# Designing a minibinder for a Pontibacter VCBS repeat-containing protein

The target is a VCBS repeat-containing protein from Pontibacter sp. SGAir0037.

Target sequence: MNTDQLDEVADSATNTRRDIVARPGTEEDLDPLPLPQPVLQLLEKHYSGWKQPALAEGVEKNSRSHEQGPYSVSGDFNGDGQQDYAVQIQQDEHVVMLAFLQSADSWQVQELKKDILFNDRGNLKTPYYLYLTEAGQEIRNQQNNQEITTPYDAVTVALNNNAEIYVLENGRFIRYNSSN

Starting binder: NAFEEVAEELAHAIRDQYIIFQMQMEEVMEEIEEAGDGEELEELYEEMEDYIEEFLDWLYDQFEEAVEELLRRLQ

Predicted structure:
């Protein structure tokens, strides 16, 4: 007899608790963004009216070849051992790519990219998906042929066959372009 | 140099939006091929025309912004 495995009359609340753990903006046909509360607070503060963008056709399928995405990724972007996040959101007619860096008990946000959403008869959709580029990847900036090995995890913003890799350098994200 | 930097950022912005524009045109063209009659077809052509106009207006604004930035750097 083990009391540690008393199931489950106490866990019978599982069905009803779905209602109480719903997050703002998470009534969609897609998985909600799994973001920490401090990140959600920064979104409310700096990107009022934000919501999760709808995906253009084919984006979810392309994103499934990666372990993370299409809406958010997590990793250690600055090498401090604490988890950082990047996300794409909609604000008005734009998609905005954001990175959130954790430092001790505080958070910073940087805007990586902002673009006009794809307009499908008033249904605004993102053609972008995010995925993580792990530390230790060799990448090249095609504009100046500079090559680096990623020192930490990096945020990749993908559009069709093209990828932009955002690497934190000296407190700012630097864009490395990759195609095909 | 300042000219190369401005040109590269402009080209980059245009490339993404052109890819997106192509994706939208392909989707609208599929709907046009499947449309059965004149009213539905006319609405699709109007939607296509509206997006083309939006893209061209956006493109024009990007060129203006790029020229203004370059002139600012040449001071």
């Amino acid at each position: 007899m083990n009391t540690d495995q008393l199931d489950e009359v106490a866990d019978s609340a599982t069905n009803t608790r779905r209602d109480i753990v719903a997050r703002p903006g998470t009534e969609e046909d897609l998985d909600p963004l799994p973001l920490p509360q401090p990140v959600l607070q920064l979104l409310e503060k700096h990107y009022s009216g934000w919501k999760q963008p709808a995906l253009a056709e084919g984006v979810e399928k392309n994103s499934r070849s990666h372990e993370q995405g299409p809406y958010s990724v997590s990793g250690d972007f600055n090498g401090d051992g604490q988890q950082d996040y990047a996300v794409q959101i909609q604000q008005d007619e734009h998609v905005v790519m954001l990175a959130f860096l954790q430092s001790a008990d505080s958070w910073q946000v940087q805007e990586l990219k902002k673009d006009i959403l794809f307009n499908d008869r008033g249904n605004l959709k993102t053609p972008y998906y995010l995925y993580l580029t792990e530390a230790g990847q060799e990448i090249r900036n095609q504009q100046n042929n500079q090559e680096i090995t990623t020192p930490y995890d990096a945020v990749t913003v993908a559009l069709n066959n093209n990828a932009e890799i955002y690497v934190l350098e000296n407190g700012r994200f630097i864009r490395y372009n990759s195609s095909n | 140099n300042a000219f190369e930097e401005v040109a590269e950022e402009l080209a980059h912005a245009i490339r993404d939006q052109y890819i997106i524009f192509q994706m939208q045109m392909e989707e609208v063209m599929e709907e046009i091929e499947e449309a059965g009659d004149g009213e539905e077809l006319e609405e699709l052509y109007e939607e296509m025309e509206d997006y083309i106009e939006e893209f061209l207006d956006w493109l024009y604004d990007q060129f203006e912004e790029a020229v203004e930035e370059l002139l600012r750097r040449l001071q």

All structures and binding effects described here are computed, and experiments would be needed to confirm them.

## Glu47Asp

Glu47, in the binder's second helix, lies against target Arg121 and forms a salt bridge with it, but also sits near the target's negative Asp120. What happens if this acid is shortened to aspartate?

Prediction: The mutant is expected to bind about as well as the starting binder, which remains the working design. The pose shifts, and Asp47 still touches Arg121 but loses both the salt bridge and the close approach to Asp120. The lost attraction and relieved repulsion may cancel.

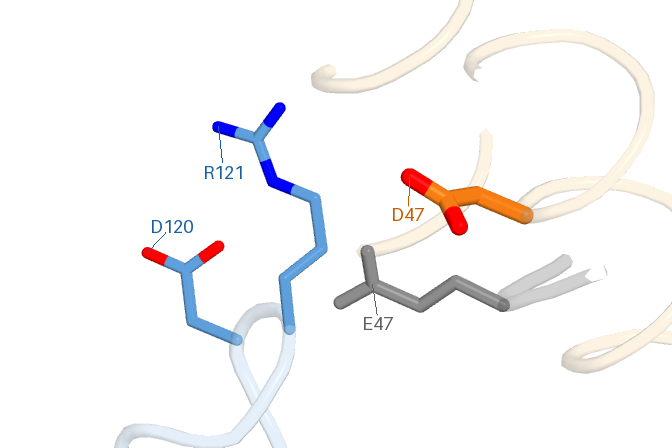
Glu47Asp beside target Asp120 and Arg121, with the old side chain in gray, the new one in orange and target residues in blue. The close-ups each come from a single predicted structure, whose polar contacts are dashed; a bond that most other predictions lack is treated as absent in the text.

## His12Tyr and Ile20Lys

In the binder's first helix, His12 hydrogen-bonds to target Lys113 and Glu164 and rests against Glu164 and Arg175. Ile20 meets the target's Phe118, Pro127 and Leu159. How do tyrosine at 12 and lysine at 20 fare together?

Prediction: This mutant underperforms the working design in silico. No reliable pose emerges. A charge on a hydrophobic patch could be costly, as could a larger ring at 12, but their effects cannot be separated.

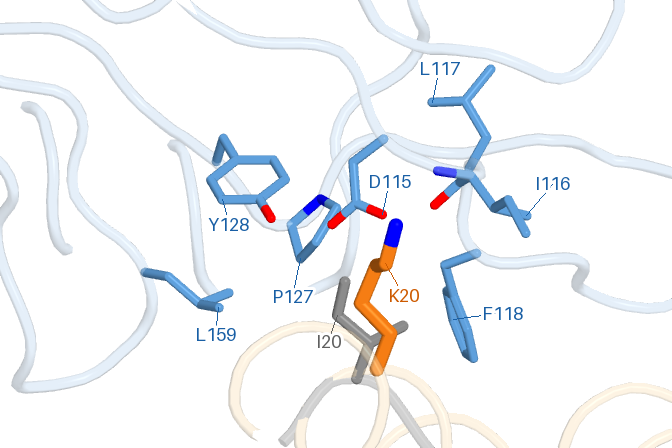
Ile20Lys, laid onto the earlier design's pose, near target Phe118, Pro127 and Leu159.

## Arg15Gln and Ile19Tyr

Further along the first helix, Arg15 only grazes target Asn162, while Ile19 contacts target Leu159. What follows from making them glutamine and tyrosine?

Prediction: The pair is expected to reduce affinity sharply. The binder's placement becomes uncertain. Tyrosine may be too bulky beside Leu159, or the arginine's charge may matter more than its light contact suggests.

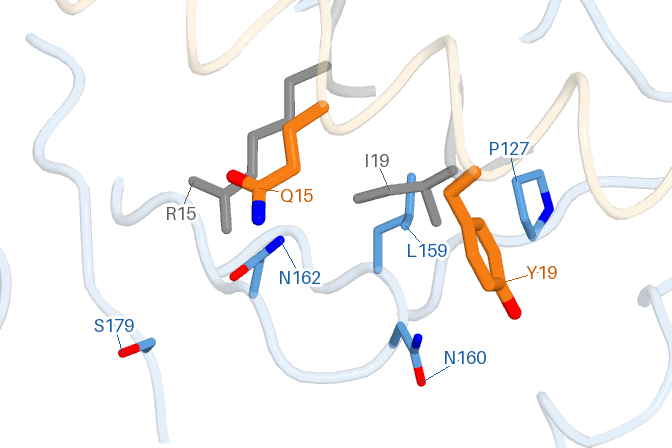
Arg15Gln and Ile19Tyr near target Leu159, Asn160 and Asn162.

## His12Gln

Binder His12 sits among target Lys113, Glu164 and Arg175. What does glutamine, which can also donate and accept hydrogen bonds, do in its place?

Prediction: A weaker binder is expected. With no dependable pose, the cause is unclear, though hydrogen-bonding ability alone seems insufficient here.

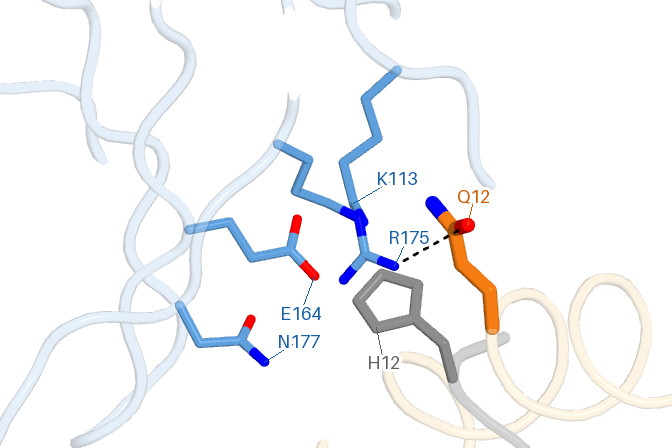
His12Gln among target Lys113, Glu164, Arg175 and Asn177.

## Glu31Ala

Glu31, late in the binder's first helix, has no consistent contact with the target. What does trimming it to alanine do?

Prediction: Computed affinity is essentially unchanged, and the substitution is not kept. In a shifted pose, Ala31 brushes target Arg121. Binder Tyr51 now lies against target Asn119 and hydrogen-bonds to the backbone of Asn119 and Arg121, while binder Ile20 leaves target Leu159. These changes may offset each other.

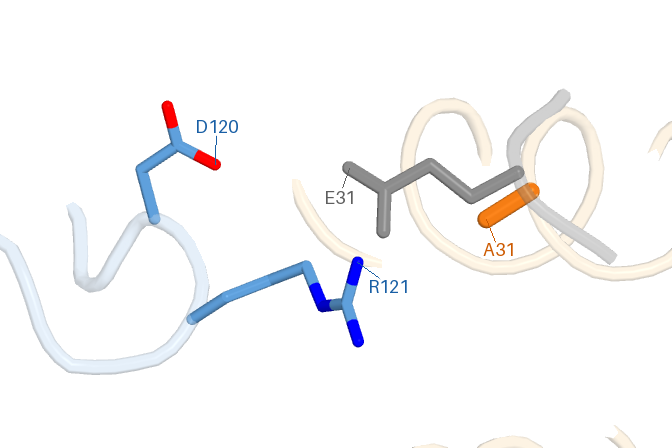
Glu31Ala near target Asp120 and Arg121.

## Met23Gln and Glu31Trp

Binder Met23 rests on target Pro127, in a loop, while Glu31 still has no regular partner. How does the design respond to glutamine at 23 and tryptophan at 31?

Prediction: In silico, the mutant underperforms by a wide margin. It has no well-defined pose. A polar amide may suit the proline ring poorly, or tryptophan may crowd the nearby loop.

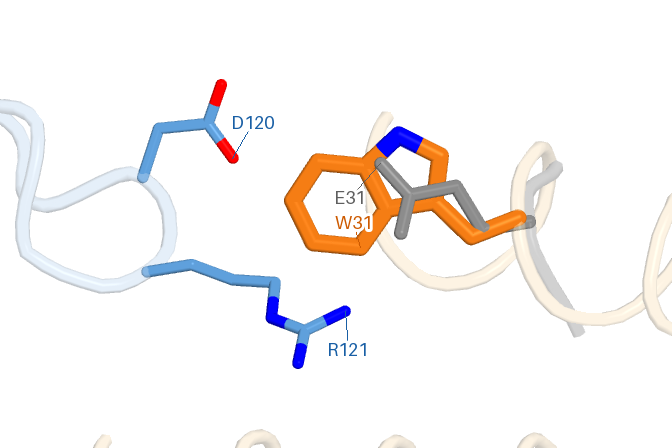
Glu31Trp, laid onto the earlier design's pose, near target Asp120 and Arg121.

## Val28Pro

Val28, in the binder's first helix, makes no lasting contact with the target. What does proline, with its constrained backbone, do here?

Prediction: Val28Pro is expected to enhance affinity greatly, and the mutant becomes the working design. Pro28 itself only skims target Arg121. The pose shifts, however, and binder Glu27 settles against Arg121 in a salt bridge and moves away from the target's negative Glu57. Proline lacks the backbone hydrogen that a regular helix uses, so it may bend the helix and give Glu27 better electrostatic surroundings.

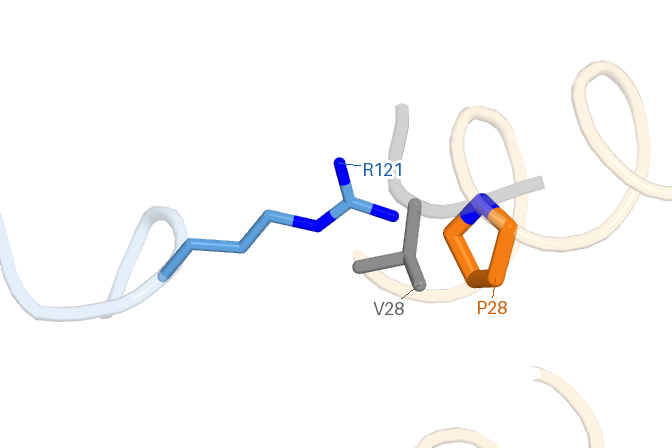
Val28Pro beside target Arg121.

## Pro28Ala

Binder Pro28 makes only glancing contact with target Arg121. What happens with alanine, a small residue that favors helices?

Prediction: This mutant is expected to be a much weaker binder, so proline stays. No trustworthy pose is found. Valine and alanine both fit a regular helix more readily than proline, which supports the idea that backbone shape matters here.

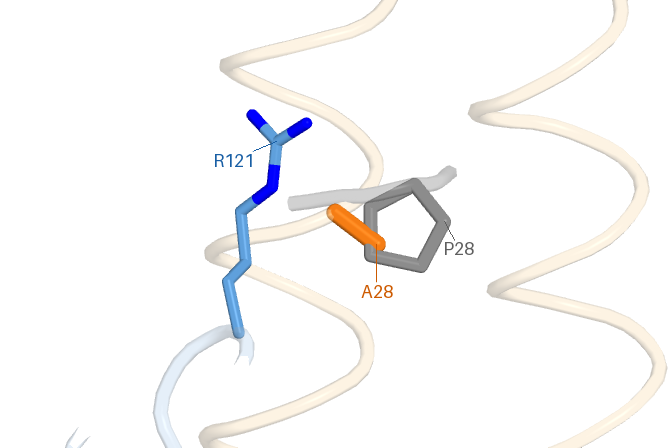
Pro28Ala beside target Arg121.

## Asp16Trp

In the binder's first helix, Asp16 forms a salt bridge with target Lys113, hydrogen-bonds to Tyr128 and touches Leu159. It also lies near the target's acidic Asp115 and Glu164. What comes of replacing it with tryptophan?

Prediction: A large drop in affinity is expected. The model cannot place the binder with confidence. Tryptophan removes the repulsion, but it cannot form the salt bridge and is probably too large for the site.

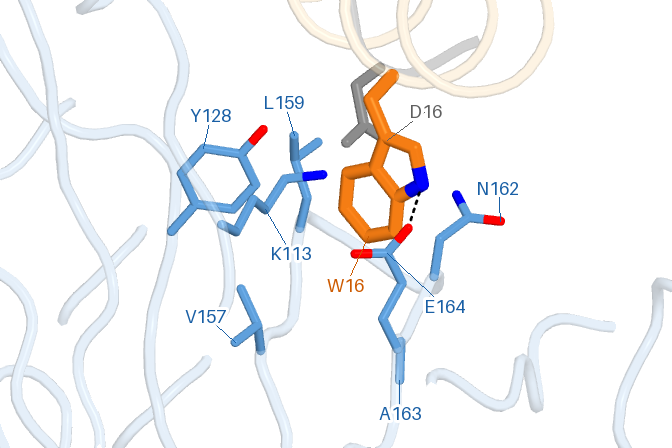
Asp16Trp among target Lys113, Tyr128, Leu159 and Glu164.

## His12Ser

The working design still has His12, hydrogen-bonded to target Lys113 and Glu164 and lying against Arg175. What does a small serine do here?

Prediction: The mutant outperforms the working design in silico and replaces it. Ser12 keeps just the hydrogen bond to Glu164, and binder Asp16 now also nestles against target Tyr128. A short polar side chain may let the helix seat better. That would fit the results with the larger glutamine and tyrosine, although both were tried before Pro28 was present, and tyrosine only in a pair.

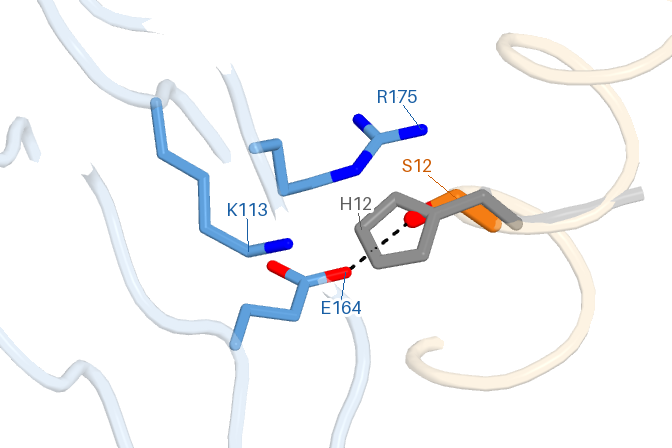
His12Ser among target Lys113, Glu164 and Arg175.

## Glu8Ile and Glu47Met

Binder Glu8, early in the first helix, lies against target Gln143, and Glu47 pairs with target Arg121. What if both acids become hydrophobic, as isoleucine and methionine?

Prediction: Together they are expected to reduce affinity substantially. Ile8 still touches Gln143 and Met47 rests on Arg121, but the salt bridge is gone. Its loss may contribute, yet Asp47 gave it up at no net cost in the starting binder, and Ile8 could also be responsible.

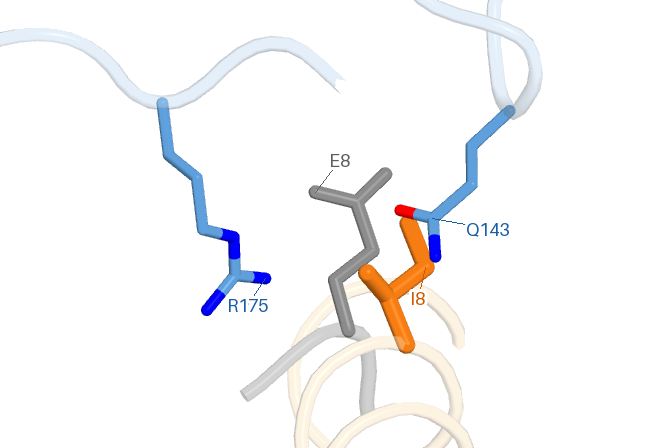
Glu8Ile near target Gln143 and Arg175.

## Tyr51Lys

Tyr51, in the binder's second helix, lightly touches target Arg121. How does lysine compare?

Prediction: The lysine mutant underperforms heavily in silico. Lys51 just reaches target Asn119, and binder Gln24 loses its hydrogen bond to that residue's backbone. The ring may help hold this region in place, and a positive charge near Arg121 may be unfavorable.

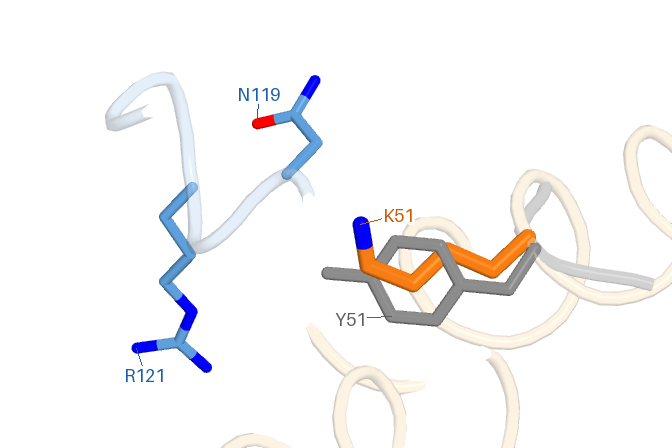
Tyr51Lys near target Asn119 and Arg121.

## Ile20Val and Glu47Ile

Binder Ile20 sits on target Phe118 and Pro127, while Glu47 has its salt bridge to target Arg121. What results from valine at 20 and isoleucine at 47?

Prediction: A far weaker binder is expected. Val20 keeps the same partners, and Ile47 touches Arg121 without a salt bridge. As the pose shifts, binder Met23 leaves target Phe118 and Pro127 for Asn160. Binder Gln17 trades its hydrogen bond to target Asp115 for contact with Phe118, and binder Glu27 again approaches target Glu57. Either substitution could drive this rearrangement, which appears to loosen the hydrophobic center.

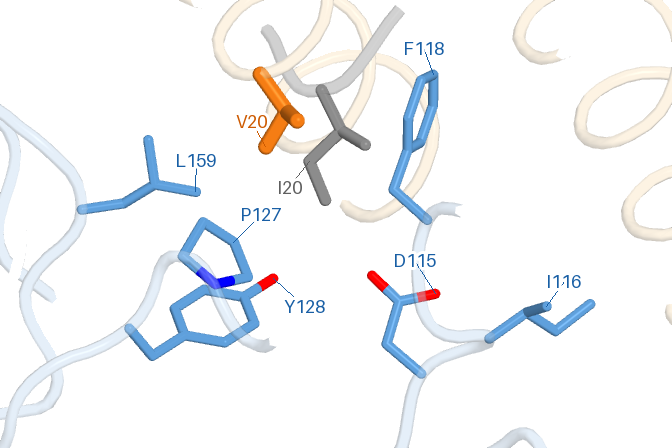
Ile20Val near target Phe118, Pro127 and Leu159.

## Glu31Met

In the current working design, binder Glu31 forms a salt bridge with target Arg121. What does methionine, similar in length but uncharged, do there?

Prediction: The substitution is expected to reduce affinity markedly. Met31 makes only faint contact with Arg121, so the lost charge pair is the likely cause. Alanine was tolerated when Glu31 had no partner, suggesting that this acid's value depends on the pose.

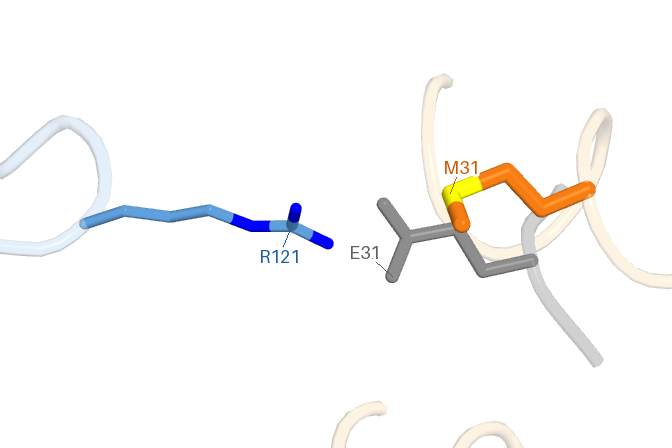
Glu31Met beside target Arg121.

## Glu8Asp and Glu9Asp

Binder Glu8 rests against target Gln143, and Glu9 now scarcely reaches target Arg175. What happens when both are shortened to aspartate?

Prediction: The mutant is expected to be a stronger binder and becomes the working design. Both aspartates form salt bridges with Arg175. Asp8 also hydrogen-bonds to Gln143 and makes a backbone hydrogen bond with Arg175, while binder Gln17 gains packing against target Asp115. The shorter acids may hold their charges in better positions, though neither can be credited alone.

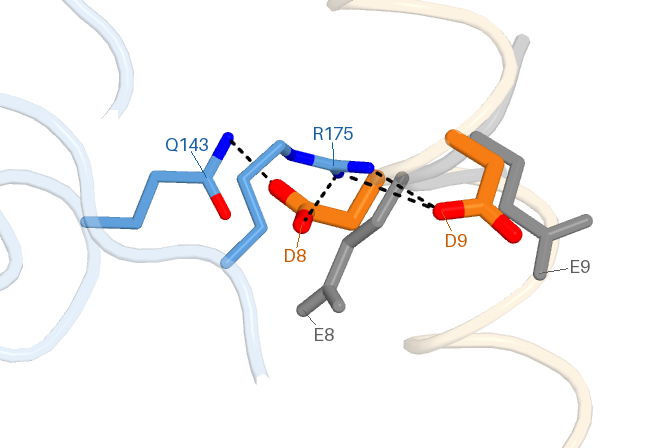
Glu8Asp and Glu9Asp near target Gln143 and Arg175.

## What the target wants from a binder

The best design overall carries Glu8Asp, Glu9Asp, His12Ser and Val28Pro. It far outperforms the starting binder in silico, with a confidently modelled interface.

Final binder: NAFEEVADDLASAIRDQYIIFQMQMEEPMEEIEEAGDGEELEELYEEMEDYIEEFLDWLYDQFEEAVEELLRRLQ

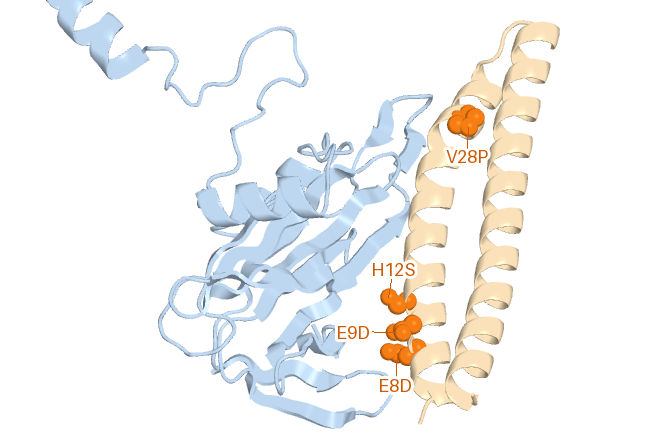
The final complex, with the target in pale blue, the binder in pale orange and side chains that differ from the start as orange spheres.

The predictions favor a first helix with a hydrophobic center and acids toward each end. At one end, short acids at binder positions 8 and 9 engage target Arg175. A small polar residue at 12 and Arg15 meet target Glu164, while Asp16 binds target Lys113 and Tyr128.

In the center, binder Ile19, Ile20 and Met23 cover target Leu159, Phe118 and Pro127, and Trp58 from the second helix rests on target Ile116. Binder Gln17 and Gln24 hydrogen-bond to the target backbone at Ile116 and Asn119. At the other end, binder Glu27, Glu31 and Glu47 surround target Arg121, apparently helped by proline at 28.

The predictions disfavor glutamine at 12, tryptophan at 16, alanine at 28, lysine at 51 and removing the charge at 31 once it pairs with Arg121. Changes at 15, 19, 20 and 23, and hydrophobic residues at 8 and 47, also look risky, though that evidence comes only from paired substitutions.